User: One tyrosine stands out on this target: the only large aromatic side chain in a site otherwise made mostly of small and greasy residues, three places from the end of the chain. The protein is a putative pterin-4-alpha-carbinolamine dehydratase from Chloroflexota, and the binder is an 89-residue miniprotein.
Target sequence: MAHTPLTDEQIAESLETLPGWTRQGETLTRTYALPSYMAGLAFACAVGTVCEGLDHHPDLFIGWKKVTVSFTTHDAGSRITEWDVKAARAVDTLGYPNA
Starting binder: GSEEELDRRFRRLIREQKRIMKRQFEARGYEVEVSDDSIVVYEDGEPFLVLKSEALRIMLEKAPEEFLEFLRGYGLDTRKFREAYRREF

The predicted pose of the binder on its target:
Amino acid sequence: MAHTPLTDEQIAESLETLPGWTRQGETLTRTYALPSYMAGLAFACAVGTVCEGLDHHPDLFIGWKKVTVSFTTHDAGSRITEWDVKAARAVDTLGYPNA
Amino acid sequence: GSEEELDRRFRRLIREQKRIMKRQFEARGYEVEVSDDSIVVYEDGEPFLVLKSEALRIMLEKAPEEFLEFLRGYGLDTRKFREAYRREF
Repeated sequence: MAHTPLTDEQIAESLETLPGWTRQGETLTRTYALPSYMAGLAFACAVGTVCEGLDHHPDLFIGWKKVTVSFTTHDAGSRITEWDVKAARAVDTLGYPNA
Repeated sequence: GSEEELDRRFRRLIREQKRIMKRQFEARGYEVEVSDDSIVVYEDGEPFLVLKSEALRIMLEKAPEEFLEFLRGYGLDTRKFREAYRREF
């Protein structure tokens, strides 16, 4: 199926249902604060596992007691698509509080 | 119908997977909280790993071998998880 870039209005509407996620250029991005570095690694692995189930993967930045998750669709010219929104929602289903 | 039966199988499987996770994480010194909606593993009183049942459904349905690999990363013994999966599928 073709990966159609979302319009700016569609992205804004999608973000209304994705608390904690922001648009940063052509990515949907969220940063999680974790109580330890190892909790951050555990979170990153859980994100990777659920995203493998969707066959849509983020970039992950693992810092000191924080993890940033960033989605874009490379096949759509590195633009935000509905697949990025779906994946962000799947990350939300992990149920981590904050950030 | 068959979609309803599939959902029932996954609900049973998720419940059993959470039970096995609780047992094995507790044996390794973690405190674990299981509910209908989630499993939370605590280290030193702080959430270390959080999995809502909805995320487990995605993992078990779409990436079951990767889920086992994820569990092995914590040193868990995946034989019971695999046995439970085979009982339903």
What should I know before we change anything?

Reply: That tyrosine is Y96. Around it the target offers helix residues such as M38, A42, A46 and V50, an acidic E52, and a stretch from T93 to G95. The complexes and the verdicts on binding are all computed; nothing here is a laboratory result. The starting binder has no complex predicted with confidence, so its contacts can't be read at first.

User: Start with K62Q, on the binder's helix 2. The mutation swaps a charged lysine for a neutral glutamine of similar length. What happens?

Reply: Predicted binding is weaker, so the starting design remains the best design so far. Neither version has a reliable pose, so no contact accounts for the drop. The clear chemical difference is the lost positive charge, which may matter here.

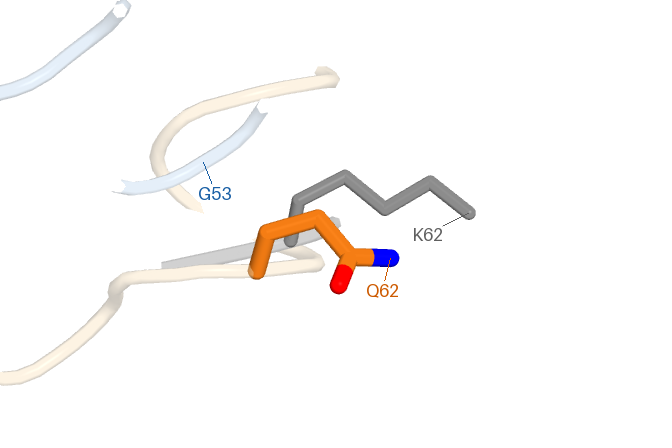
Close-up of K62Q, with the old side chain in gray, the new one in orange and the target's G53 in blue. Dashes in these pictures mark polar contacts in a single prediction; the text follows the consensus of the predictions, so the two can differ.

User: Next is M59G, also on helix 2. Methionine is long and greasy; glycine has no side chain at all.

Reply: This variant is less likely to bind, by the model, and the starting design is kept. The contacts are again unreadable. A plausible reason is that glycine gives up all of methionine's greasy surface, and it also tends to loosen a helix.

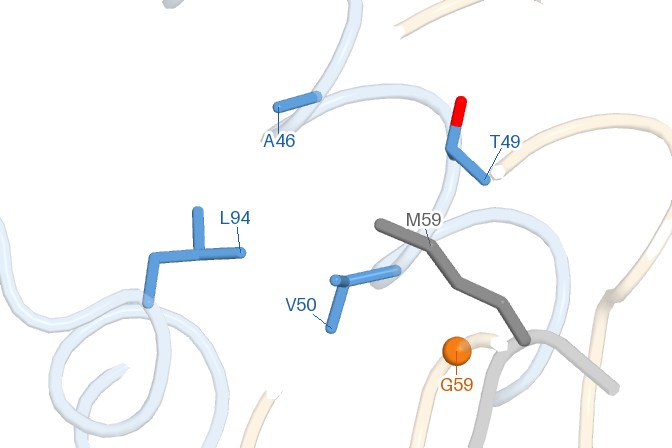
Close-up of M59G, with the target's A46, T49, V50 and L94.

User: Now two mutations together: K52M on strand 3, and F70Y on helix 3. One replaces a charge with a greasy chain, the other adds a hydroxyl to an aromatic ring.

Reply: Together they are predicted to impair binding, and the variant is dropped. With no trustworthy pose on either side, the loss can't be assigned to one of them. Lost charge at 52 and added polarity at 70 are both possible causes.

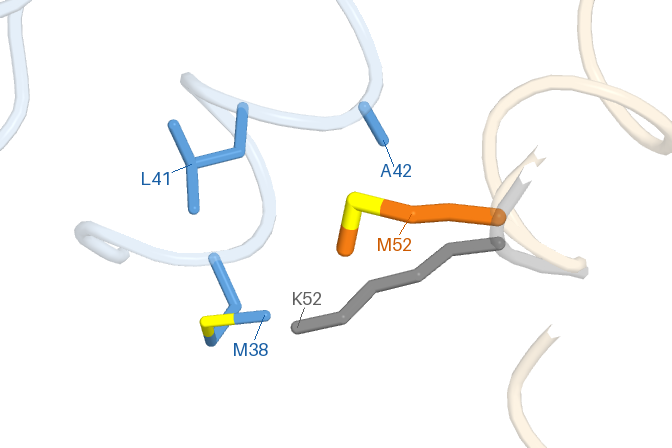
Close-up of K52M, the old binder laid onto the new pose, with the target's M38, L41 and A42.

User: What about F67V, on helix 3? Both side chains are greasy, but valine is much smaller and has no ring.

Reply: It is expected to be a weaker binder than the starting design, which stays in place. The lost bulk may leave a gap, either at the interface or inside the binder; without a dependable pose, the two can't be told apart.

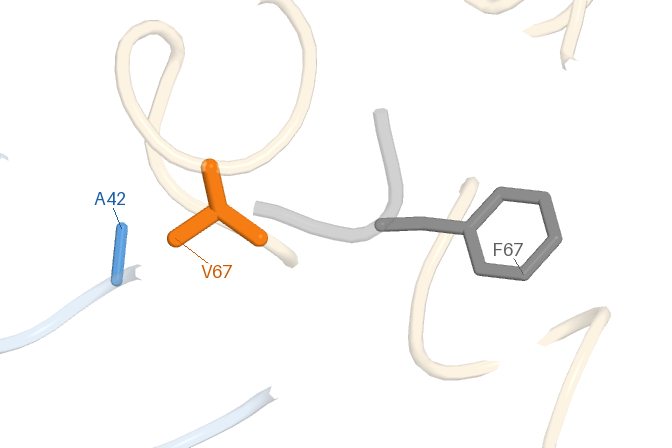
Close-up of F67V, the old binder laid onto the new pose, with the target's A42.

User: F48D puts an acid where strand 3 has a phenylalanine. Does the target tolerate that?

Reply: Not by these predictions: binding is weaker, and F48 is retained. There are no firm contacts to compare, but a charged aspartate is a poor substitute for a large greasy ring on a surface rich in alanine and methionine, which probably explains it.

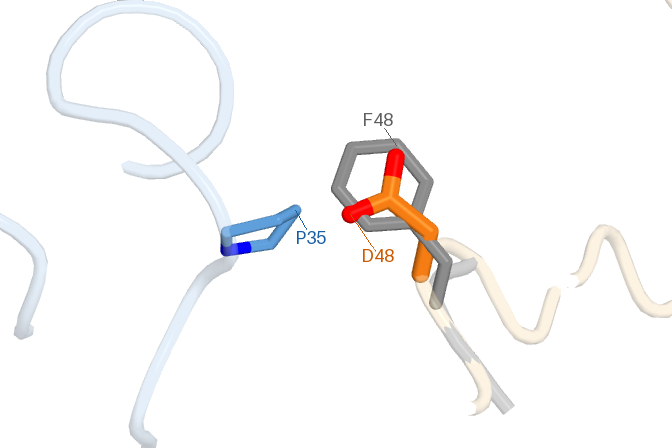
Close-up of F48D, the old binder laid onto the new pose, with the target's P35.

User: Back to helix 2 with M59A. Unlike glycine, alanine is comfortable in a helix.

Reply: Even so, the variant is predicted to bind less well, and the starting design holds its place. The poses remain uncertain. Since alanine favors helices, loss of methionine's length and greasy surface is the likelier common thread with M59G.

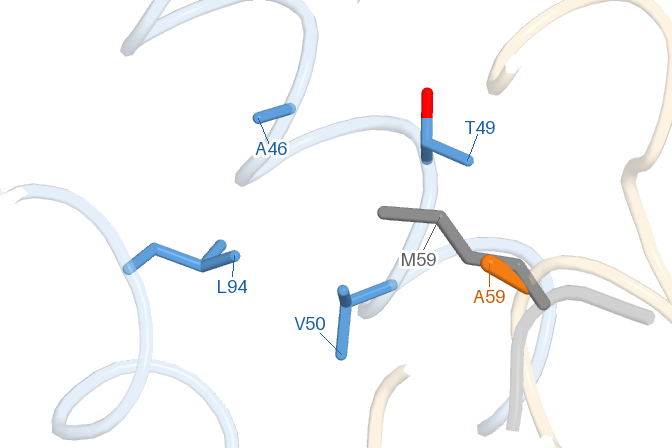
Close-up of M59A, with the target's A46, T49, V50 and L94.

User: And a pair, K52I with M59T? The first trades charge for a branched greasy chain, the second trades methionine for a small, partly polar threonine.

Reply: The pair is less likely to bind, by the model, so neither mutation is carried forward. No contacts can be compared, and the two effects can't be separated. The result does fit the earlier losses when 59 is shortened.

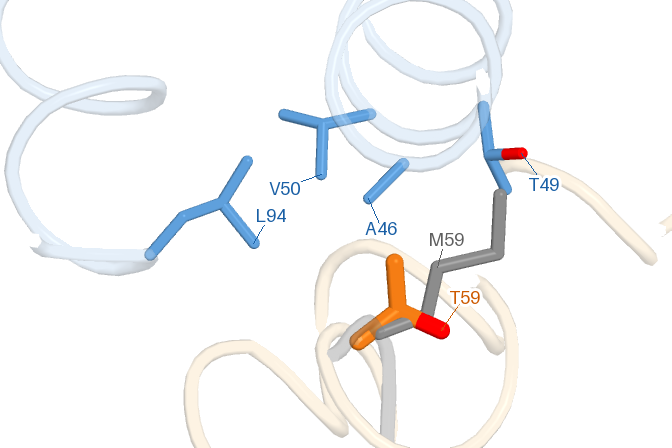
Close-up of M59T, the old binder laid onto the new pose, with the target's A46, T49, V50 and L94.

User: A55K replaces a tiny alanine on helix 2 with a long, positively charged lysine. Is there room for it?

Reply: Probably not: predicted binding is weaker, and A55 stays. The interface is still unresolved, so this is an inference from size and charge, since lysine needs far more space than alanine and brings a charge that prefers water.

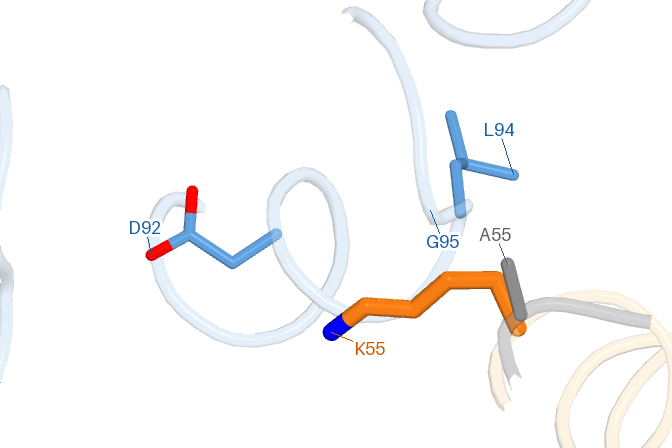
Close-up of A55K, the old binder laid onto the new pose, with the target's D92, L94 and G95.

User: I58S, one position before M59, exchanges a greasy isoleucine for a small polar serine.

Reply: That mutation is predicted to impair binding, leaving the starting design as the best design so far. Contacts can't be read for either version, but serine offers much less greasy surface, a likely handicap on this side of helix 2.

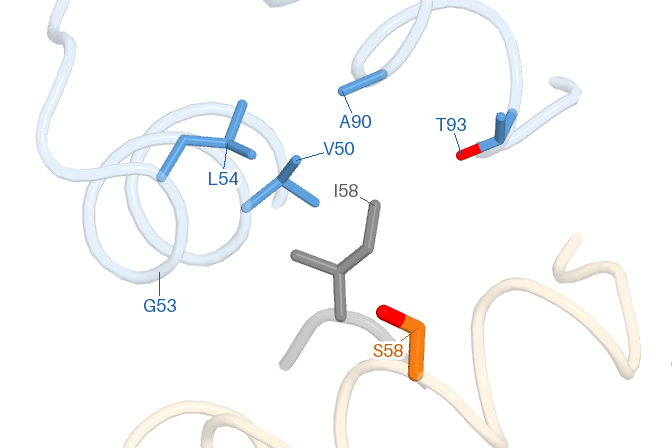
Close-up of I58S, with the target's V50, G53, L54, A90 and T93.

User: Position 52 again, this time alone and with the charge kept: K52R.

Reply: Predicted binding is stronger, and the R52 version becomes the best design so far. It also has a pose clear enough to read. R52 lies against the target's T93, L94 and G95, while its backbone hydrogen-bonds with the backbone of L94. Arginine keeps lysine's positive charge and adds a broader end group, which may cover this stretch better.

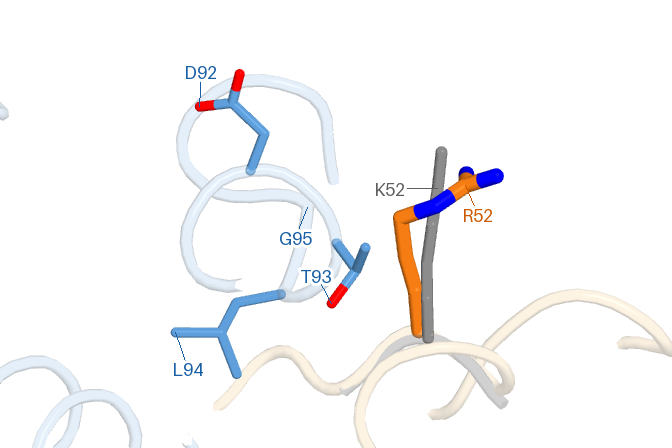
Close-up of K52R, with the target's D92, T93, L94 and G95.

User: Working from R52, consider E54H near the start of helix 2. An acid gives way to a ring that is mostly neutral.

Reply: The model expects a much weaker binder, so E54 is kept. In the best design so far, E54 rests against the target's T93; in the variant, the confident pose is gone. Losing the negative charge may be part of the cause, though the single contact can't prove it.

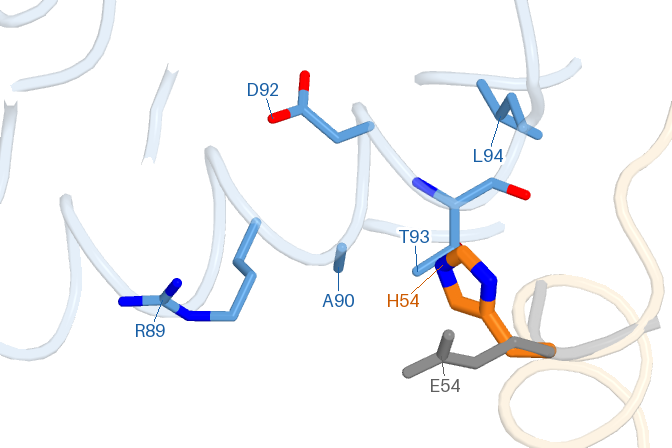
Close-up of E54H, the variant laid onto the earlier design's pose, with the target's R89, A90, D92, T93 and L94.

User: Then E54W, which puts a large greasy double ring in the same place?

Reply: Binding is again predicted to be far weaker, and the design with E54 stands. The contact with T93 can no longer be read because the pose loses its confidence. Like histidine, tryptophan removes the acid and brings in a ring; either change could be at fault.

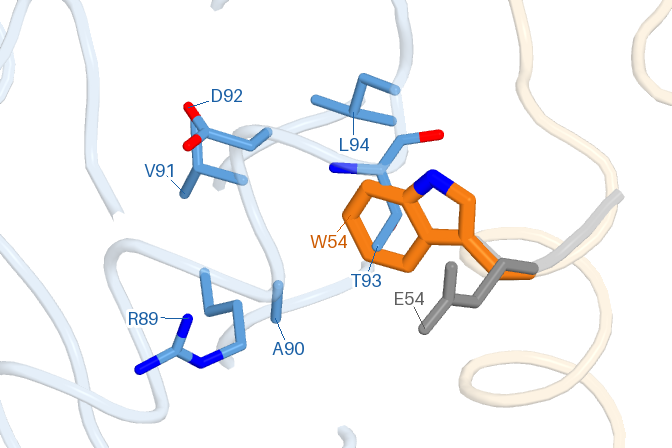
Close-up of E54W, the variant laid onto the earlier design's pose, with the target's R89, A90, V91, D92, T93 and L94.

User: K62I returns to the far end of helix 2, with a greasy branched chain instead of lysine.

Reply: This variant is far less likely to bind, by the model, and is not adopted. K62 sits against the target's G53 in the best design so far, but the variant yields no reliable pose. Both K62Q and K62I remove the positive charge, so a charge beside this acidic stretch of the target may be useful.

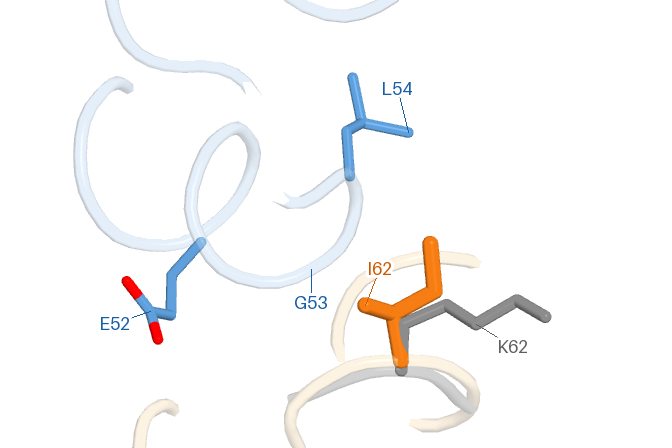
Close-up of K62I, the variant laid onto the earlier design's pose, with the target's E52, G53 and L54.

User: E66S, on helix 3, turns an acid into a small neutral serine. What is E66 facing?

Reply: It faces the target's E52, another acid, and the mutation is predicted to improve binding. S66 still touches E52, but the two like charges no longer sit close together, and relief of that repulsion is the likely reason. The best design so far now carries R52 and S66.

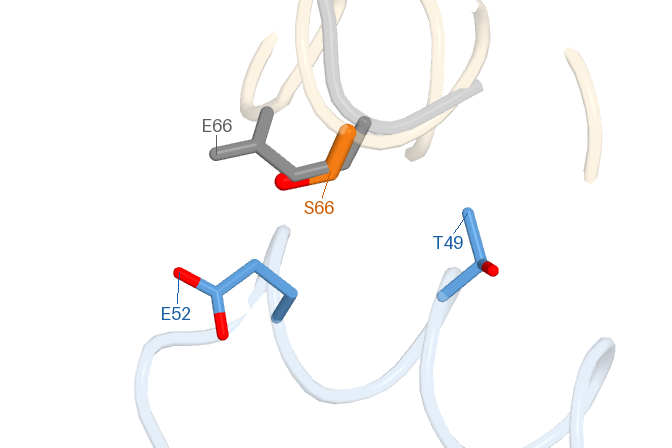
Close-up of E66S, with the target's T49 and E52.

User: Nearby, A63S adds one hydroxyl to the loop between helices 2 and 3.

Reply: It is expected to be a weaker binder, so A63 remains. The contacts don't explain why: both residues touch the target's E52, and the S63 side chain even gains a hydrogen bond to the backbone of G53. An extra hydrogen bond in a model does not guarantee a better prediction.

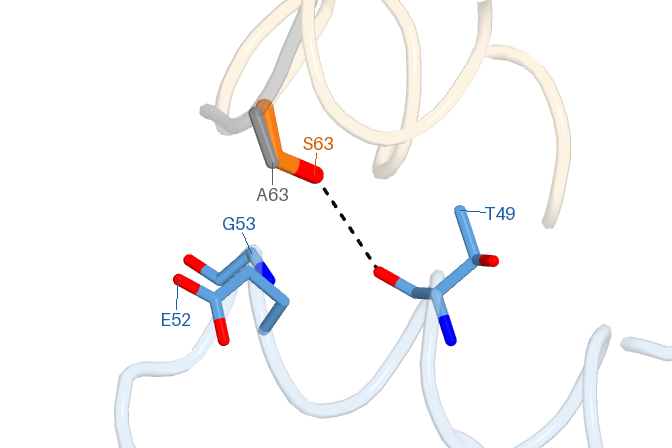
Close-up of A63S, with the target's T49, E52 and G53.

User: Another pair: P47V on strand 3 and S53D at the start of helix 2. Do these reach the target?

Reply: Hardly, yet together they make predicted binding much stronger, and both are carried forward. Residue 47 only grazes the target's P35 and A39 before and after, and residue 53 has no steady contact either way. The contacts therefore don't explain the gain. One inference is a steadier binder, since valine suits strands better than proline and aspartate often suits the start of a helix. The two contributions remain unseparated.

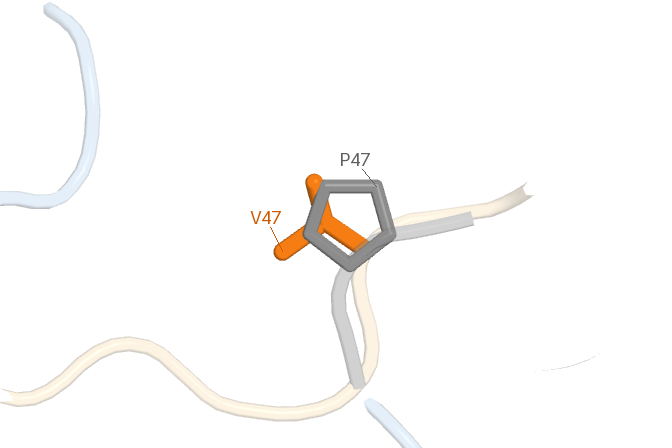
Close-up of P47V, where no target residue is close enough to be drawn.

User: Finally for this round, R52K together with S66R. One restores the original lysine; the other places a positive charge near the target's E52.

Reply: Predicted binding is weaker, and the pair is rejected. K52 keeps the same contacts as R52, with L94 and G95, including the backbone pairing with L94. R66 gains a salt bridge with E52, where S66 only grazed E52 and T49. The contacts don't account for the loss, nor can it be pinned on one mutation.

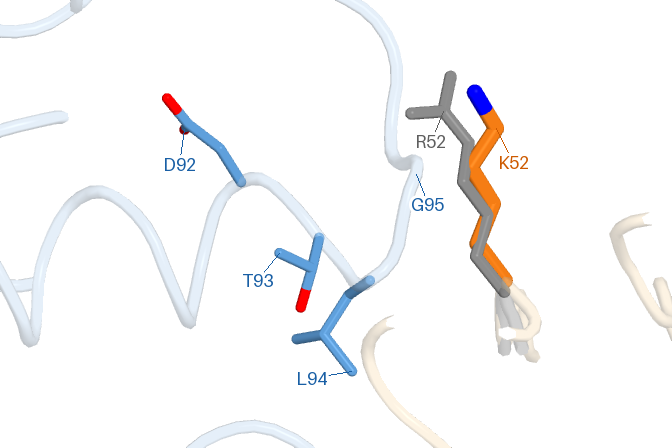
Close-up of R52K, with the target's D92, T93, L94 and G95.

User: Which design comes out on top, and what is its sequence?

Reply: The one carrying P47V, K52R, S53D and E66S. It is predicted to bind far more strongly than the starting design, with a confident interface, though whether it binds in reality is unknown.
Final binder: GSEEELDRRFRRLIREQKRIMKRQFEARGYEVEVSDDSIVVYEDGEVFLVLRDEALRIMLEKAPESFLEFLRGYGLDTRKFREAYRREF

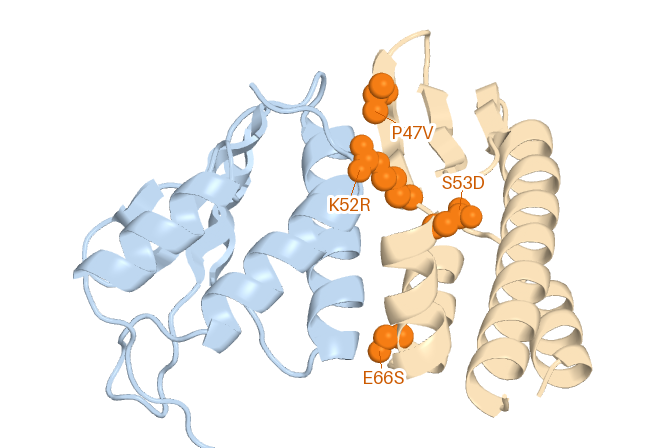
The whole final complex, with the target in pale blue, the binder in pale orange and the side chains that differ from the start as orange spheres.

User: So what does this target want from a binder?

Reply: The predictions favor a greasy core with selected charges around it. F48 covers the target's M38, A39 and A42, and an acid there is disfavored. On helix 2, I58 meets V50 and G53, while M59 reaches A46, T49 and V50; shorter or more polar replacements do worse, although M59T was tried only alongside K52I. A55 fits against T93 and L94, where a small residue is preferred to lysine.

On helix 3, F70 packs against C45 and A46, and Y74 against A42. F70Y was judged only with K52M, and Y74 was never varied, so their exact needs are less certain. F67 should keep its bulk, though it isn't among the final interface's main contacts.

Along strand 3, backbone pairing matters too: V50 bonds through its backbone to Y96, and R52 pairs with L94. Arginine at 52 is favored over lysine by the single mutation; the greasy replacements there were tested only in pairs.

Keep E54 beside T93 and K62 beside G53, since every replacement tried at either position is predicted to be weaker. Near the target's E52, avoid an acid at 66: serine is favored, while arginine remains unresolved. Leave A63 small and without a hydroxyl. Lastly, V47 and D53 are worth keeping as a pair, a reminder that residues with little or no contact can still matter to the prediction.